The target was a cyclin from Trypanosoma.

Target sequence: MTIMMDGPKSSTRATETINQSDGQHRQQWCDRQQTGRNCNSAGSDSQSADPQQSGLHELGQLTAVAVERRCVEQRHLEHLYQSAFHSSHVPAISVWNYMRRIGKYSRCSPECFIICIIFIDRYVAATNCPITFRNIHRLLITSMLVSVKLRDDSFYSNSYFAGIGGVSNEELNRLEIEFLMTIDWRTWVEPSDFNMYCEQLRSRCSANQEQ

Starting minibinder sequence: GPLTPAEQLQALLKEVGEGFGVDQALMFVKEAQKQGMTQAEAVEEAKIFLAELKEERAREEQQ

Co-folded model of the target and the binder:
Amino acid sequence: MTIMMDGPKSSTRATETINQSDGQHRQQWCDRQQTGRNCNSAGSDSQSADPQQSGLHELGQLTAVAVERRCVEQRHLEHLYQSAFHSSHVPAISVWNYMRRIGKYSRCSPECFIICIIFIDRYVAATNCPITFRNIHRLLITSMLVSVKLRDDSFYSNSYFAGIGGVSNEELNRLEIEFLMTIDWRTWVEPSDFNMYCEQLRSRCSANQEQ
Amino acid sequence: GPLTPAEQLQALLKEVGEGFGVDQALMFVKEAQKQGMTQAEAVEEAKIFLAELKEERAREEQQ
Repeated sequence: MTIMMDGPKSSTRATETINQSDGQHRQQWCDRQQTGRNCNSAGSDSQSADPQQSGLHELGQLTAVAVERRCVEQRHLEHLYQSAFHSSHVPAISVWNYMRRIGKYSRCSPECFIICIIFIDRYVAATNCPITFRNIHRLLITSMLVSVKLRDDSFYSNSYFAGIGGVSNEELNRLEIEFLMTIDWRTWVEPSDFNMYCEQLRSRCSANQEQ
Repeated sequence: GPLTPAEQLQALLKEVGEGFGVDQALMFVKEAQKQGMTQAEAVEEAKIFLAELKEERAREEQQ
């Protein structure tokens, strides 16, 4: 049901723990927030959106393919679940093009593509609600918003992300809170988990030889 | 049963101002990770941080 796995084995939900030291820094994030910046208006002058030629970072391409494949595999579940992330209809934009739009306009670090799907998998594990084309777009924009806030030194506002995602600012604010609560604020991503996701995504891409 | 740490954090977000509170809590958790806290410690300390912000806002409104 998750993007990477068929759900947790033996109901073991790994506690994400990282060795600690005293966290004395209560750094204010507000001085890092960027608002009013121009979007990447890269003069897309109607450039063809060949997905393989889009400039979507390799990690973004790998995640988009994996996410879309899982949504296709689980399409029969589209109408069996409902959540705050479910749209009334399947959005017309493809997962690939949605991810490309997010990458182009959010200016996220490439690692955020991987972190984004790790968080979505945590959401799925917590709810047992599979990803489908009815919920994945809202999950993607919400998880990416959280990912950039946690990973990047500079990031755009919720209002700006709402524009990228095609949702209202008020709706994205609610989705952000719902998402964080659902994953129990478990936002640590261990390097080994990050690397495992990268390896699995690359392996699936290479092993796509049908017999 | 008793509220979990995440539920307590969520309640404080409403008192601080949800949008502002979420951003402050995420910033805190991000820095806590850099400092090597455990995830559970980071959530607990984020609650303390938000409670302090709530008190600061209450003092400002009285002035």

All structures and binding effects here were computed rather than measured, and may be mistaken.

## Mutant 1: Val29Leu

Binding after Val29Leu, in the binder's second helix, was predicted to be stronger. Valine had rested against target Trp188, whereas leucine met Trp185, and the pose shifted so that binder Val43 reached Trp185 too. Fuller burial of that indole probably explained the gain, and Leu29 was carried forward.

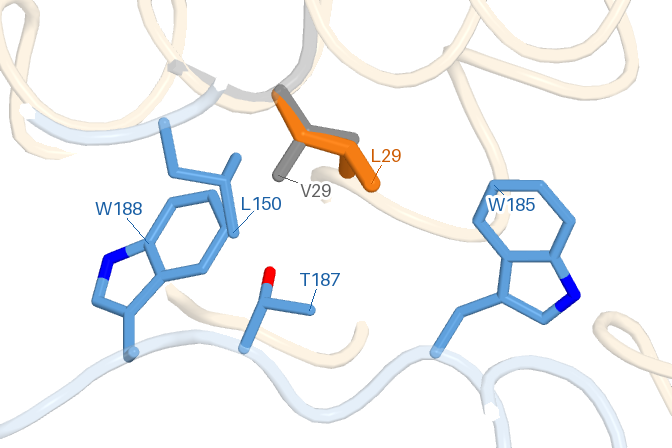
Val29Leu, with the old side chain gray, the new one orange, and target Leu150, Trp185, Thr187 and Trp188 blue. Only one of the repeated predictions is pictured each time, with dashes for its possible hydrogen bonds; only those that persist from model to model count as bonds in the text.

## Mutant 2: positions 9, 26, 39 and 43

Leu9Arg, Leu26Ile, Gln39Arg and Val43Glu together greatly weakened predicted binding, and no reliable pose emerged. Binder Leu9 and Val43 had both lain against target Trp185, so placing charges beside that ring was a plausible cause, though none was tested alone.

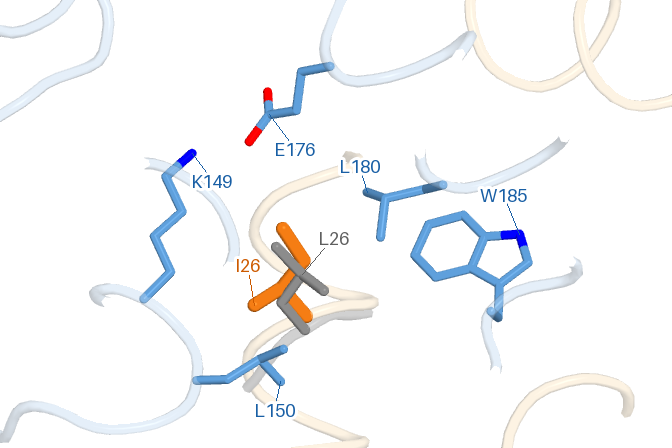
Leu26Ile with target Lys149, Leu150, Glu176, Leu180 and Trp185.

## Mutant 3: positions 7, 29, 32 and 39

Following Glu7Asp, Leu29Met, Ala32Leu and Gln39Ala, the modelled complex was much less stable. In the binder's third helix, Ala39 still touched target Arg186 but lacked glutamine's hydrogen bonds to the backbone of Thr187 and Trp188. Binder Met29 stayed on target Trp185, while position 32 lost a faint contact with Trp188. The missing hydrogen bonds may have contributed.

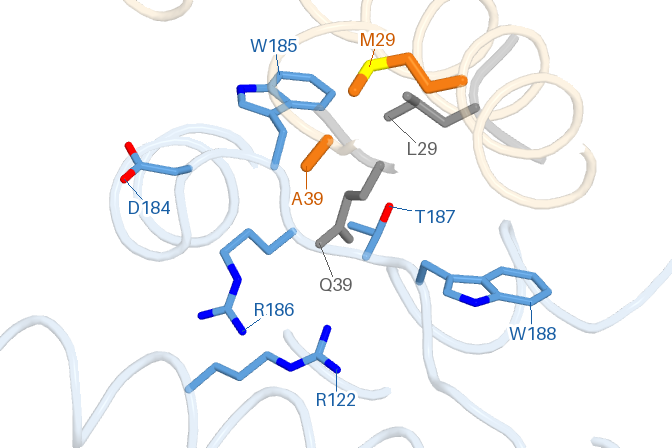
Gln39Ala and Leu29Met with target Arg122 and Asp184 through Trp188.

## Mutant 4: positions 7, 10, 18 and 25

Binding after Glu7Ala, Gln10Met, Glu18Pro and Ala25Gly was computed to be far weaker. Binder Met10 kept glutamine's contacts, but Pro18 lost target Ile177 and Gly25 lost target Trp185. Proline and glycine are also poor helix formers and may have loosened the second helix.

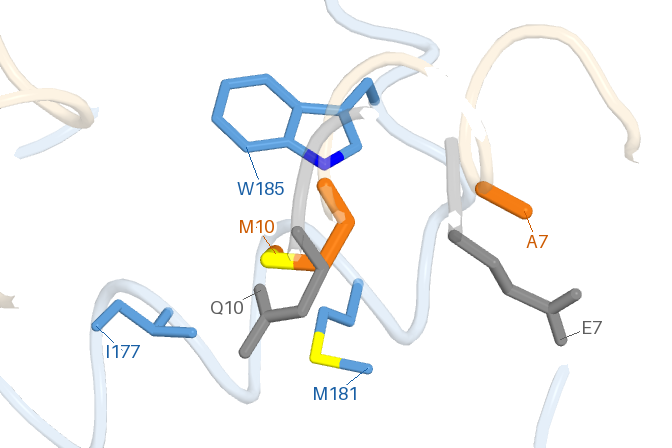
Gln10Met and Glu7Ala with target Ile177, Met181 and Trp185.

## Mutant 5: Gln35His

Gln35His left predicted binding essentially unchanged and was not kept. Neither side chain, late in the second helix, made a lasting contact with the target, which probably explained the indifference.

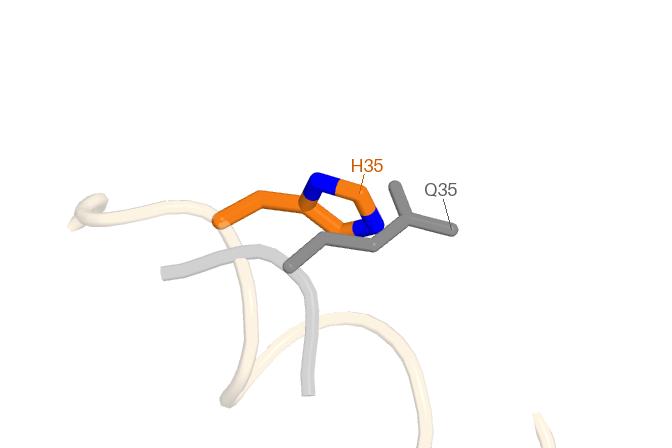
Gln35His, with no target residue near enough to be drawn.

## Mutant 6: Ala6Leu

Following Ala6Leu, in the first helix, the complex was predicted to be much less stable. Alanine had only grazed target Met181, Asp184 and Trp185, while leucine pressed against Asp184. A bulky nonpolar group probably made a poor neighbour for a carboxylate that prefers water.

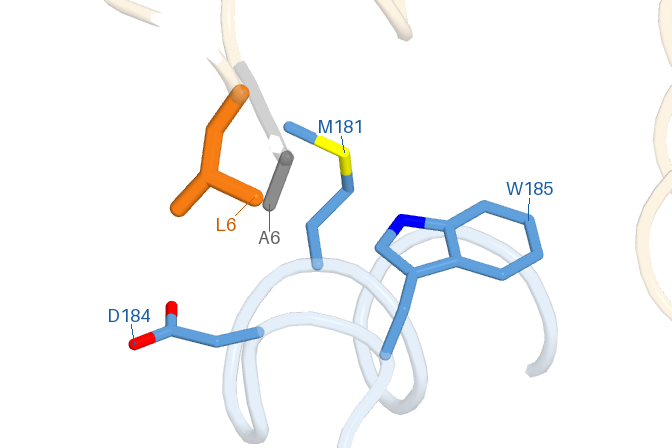
Ala6Leu with target Met181, Asp184 and Trp185.

## Mutant 7: Val22Tyr

Binding after Val22Tyr was expected to be far weaker, and the binder could not be placed with confidence. From the second helix, valine had fitted against target Glu176 and Ile177, where there was probably too little room for a phenol ring.

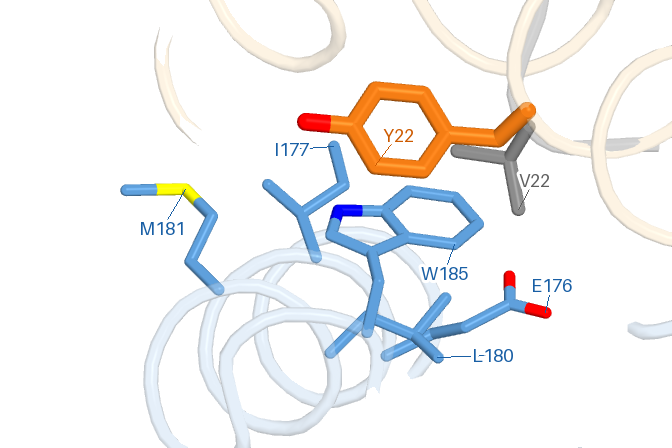
Val22Tyr with target Glu176, Ile177, Leu180, Met181 and Trp185.

## Mutant 8: Lys30Tyr

Lys30Tyr, in the second helix, left modelled binding about the same and was not kept. Lysine had touched target Leu150 and hydrogen-bonded to the Asp152 backbone. Tyrosine kept Leu150, reached Thr187 and Trp188, and bonded to Arg151 instead.

Elsewhere, binder Asp23, Leu26 and Gln33 gained contacts with target Lys149, Val146 and the Trp185 backbone, respectively. However, binder Leu26 left target Trp185, and binder Gln39 lost its bonds to the target backbone. Gains and losses apparently cancelled.

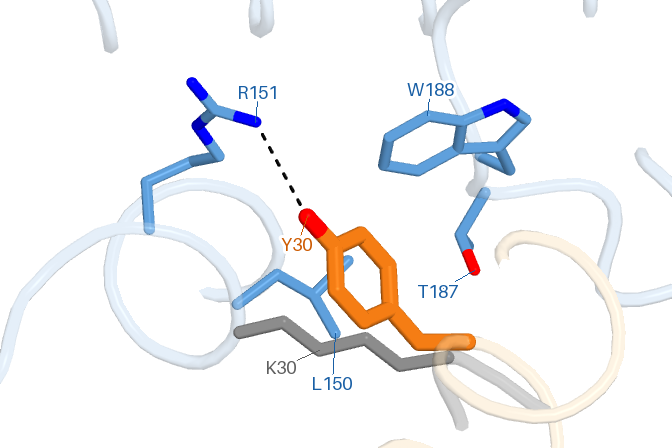
Lys30Tyr with target Leu150, Arg151, Thr187 and Trp188, the old binder superposed on the new pose.

## Mutant 9: Ala6Val

Following Ala6Val, the computed complex was less stable. Valine leaned on target Met181 and Asp184, which alanine had merely brushed, and binder Val43 came away from target Trp185. Together with the leucine result, this suggested that extra bulk at position 6 disturbed the binder's seating.

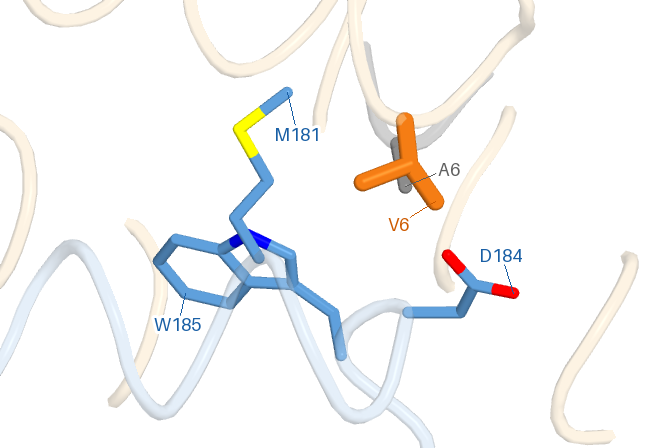
Ala6Val with target Met181, Asp184 and Trp185.

## Mutant 10: Leu26Lys

Binding after Leu26Lys was predicted to be far weaker, with no dependable pose. From the middle of the second helix, leucine had nestled among target Lys149, Leu150, Leu180 and Trp185. Lysine would presumably have buried a charge in this largely nonpolar patch, close to another positive side chain.

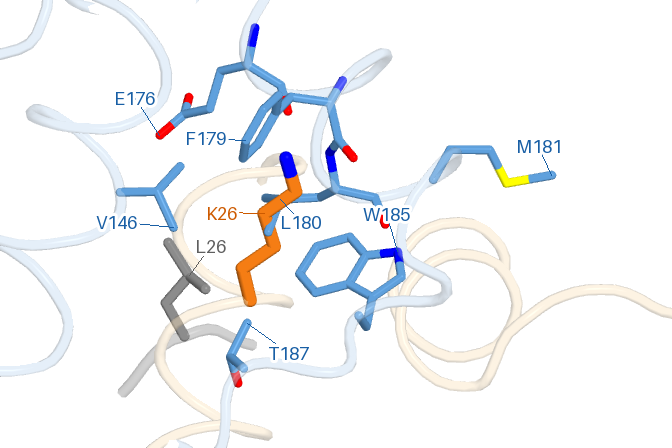
Leu26Lys superposed on the earlier pose, with target residues including Val146, Leu180 and Trp185.

## Mutant 11: positions 7, 9, 23 and 26

Glu7Arg, Leu9Val, Asp23Asn and Leu26Pro sharply weakened computed binding and left the pose uncertain. Asparagine could not reproduce binder Asp23's salt bridge to target Lys149, and valine offered less reach toward target Trp185. Proline replaced the central leucine and probably distorted its helix, but these effects could not be separated.

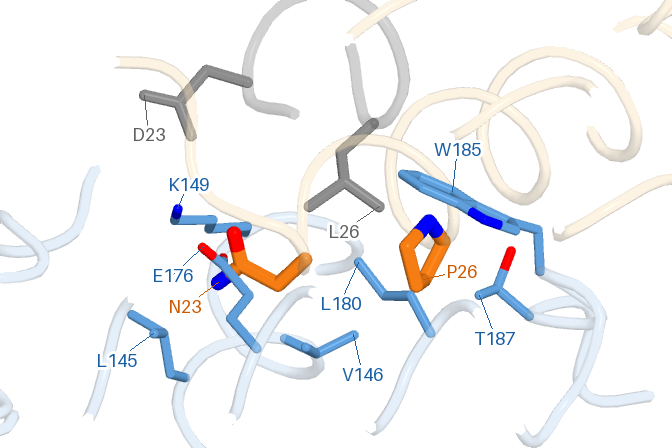
Leu26Pro and Asp23Asn superposed on the earlier pose, with target residues including Lys149, Glu176, Leu180 and Trp185.

## Mutant 12: positions 10, 13, 18 and 29

Following Gln10Gly, Leu13Tyr, Glu18Leu and Leu29Phe, the predicted complex was much less stable. The pose shifted, and binder positions 10 and 18 both left target Ile177, with Leu18 settling on target Met181 and Trp185. Binder Tyr13 stayed on Trp185, but Val43 lost it and Phe29 moved to target Leu150, Thr187 and Trp188. The new contacts apparently did not make up for the disrupted fit.

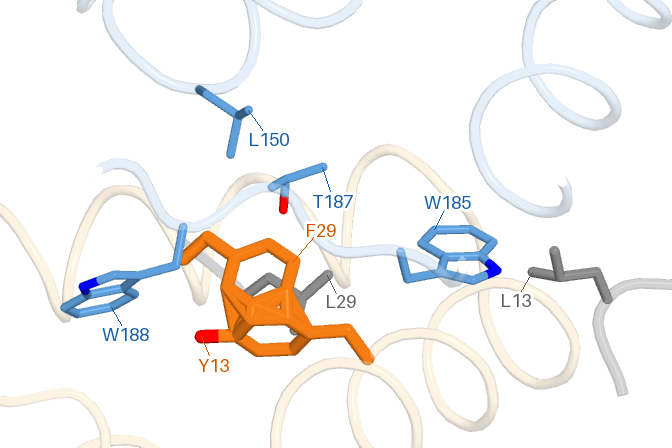
Leu29Phe and Leu13Tyr with target Leu150, Trp185, Thr187 and Trp188.

## Mutant 13: Gln33Arg

Binding after Gln33Arg, in the second helix, was modelled as weaker. Arginine kept glutamine's contact with target Trp188 and added a hydrogen bond to the Val189 backbone, so the contacts did not explain the loss.

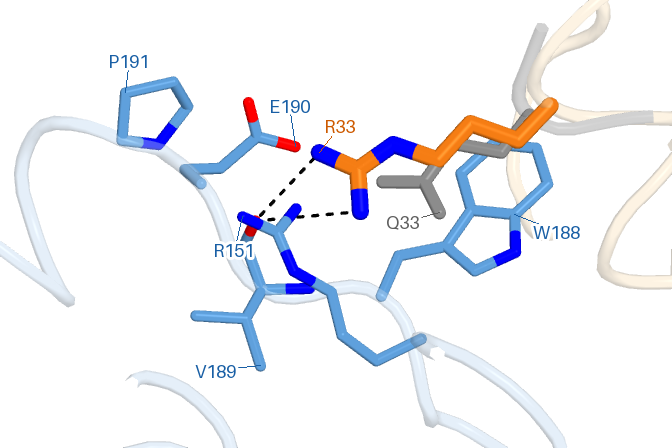
Gln33Arg with target Arg151 and Trp188 through Pro191.

## Mutant 14: positions 6, 22, 29 and 43

Ala6Lys, Val22Ile, Leu29Tyr and Val43Trp greatly weakened predicted binding, and no trustworthy pose was found. Each enlarged a side chain that had touched either target Trp185 or, for position 22, target Glu176 and Ile177. Crowding was a likely cause, and bulk at position 6 had already been costly alone.

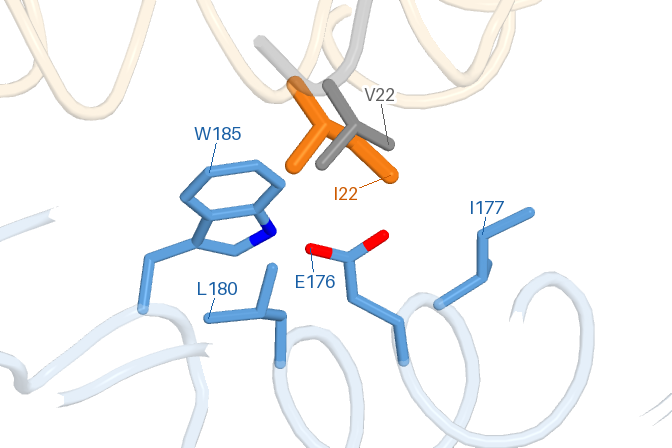
Val22Ile with target Glu176, Ile177, Leu180 and Trp185.

## Mutant 15: positions 14, 27, 30 and 45

Following Lys14Ala, Met27Phe, Lys30His and Glu45Gln, the complex was predicted to be more stable than with the best design so far, and all were kept. Binder Met27, in the second helix, had made no persistent contact, but phenylalanine lay against target Lys149 and Phe155. Binder His30 kept target Leu150, added Trp188, and hydrogen-bonded to Thr187 in place of the Asp152 backbone.

Positions 14 and 45 stayed off the interface, and binder Val43 lost target Trp185. The new rings probably supplied the gain by covering more nonpolar surface, although no substitution was isolated.

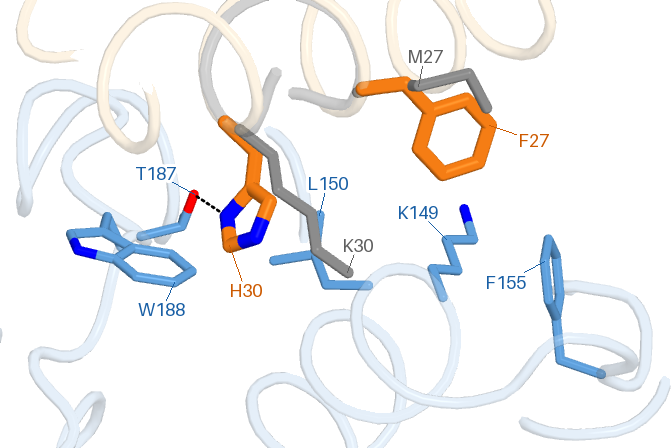
Lys30His and Met27Phe with target Lys149, Leu150, Phe155, Thr187 and Trp188, the old binder superposed on the new pose.

## The final design

Mutant 15 was the best overall, carrying Lys14Ala, Met27Phe, Val29Leu, Lys30His and Glu45Gln. Its interface was modelled with confidence, and its predicted binding was far stronger than the starting design's.

Final sequence: GPLTPAEQLQALLAEVGEGFGVDQALFFLHEAQKQGMTQAEAVEQAKIFLAELKEERAREEQQ

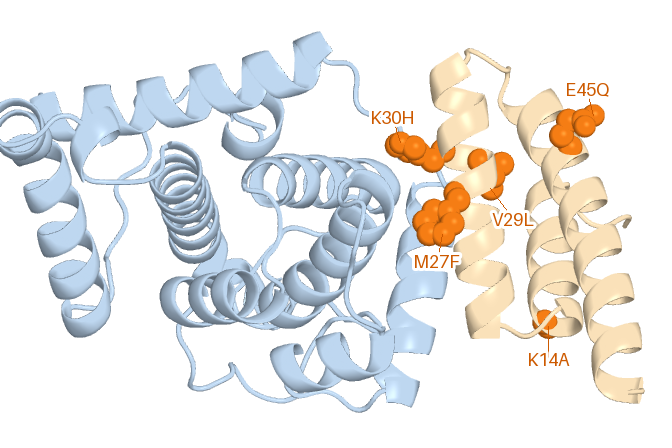
The final complex, with the target pale blue, the binder pale orange, and side chains that differ from the start as orange spheres.

## What the predictions favored

The predictions favored a binder that surrounded target Trp185 with aliphatic side chains: Leu9, Leu13, Ala25 and Leu29, where leucine outperformed valine. Binder Leu26 filled the patch formed by target Val146, Lys149, Leu150 and Leu180, while compact Val22 sat against target Glu176 and Ile177. Binder Gln10 and Glu18 covered target Met181 and Ile177.

Around this core, the favored design paired binder Asp23 with target Lys149, and used the amides of Gln33 and Gln39 to hydrogen-bond to the backbone of the target's Asp184 to Trp188 loop. Rings at positions 27 and 30 extended the interface toward target Phe155 and Trp188, though their benefit appeared only within a combination, and tyrosine alone at 30 was neutral.

The predictions disfavored bulk at position 6, a large ring at 22, lysine at 26 and arginine at 33. Combined substitutions also argued, less directly, against charges beside target Trp185 and against proline or glycine at helical interface positions. An added contact did not by itself mean stronger predicted binding.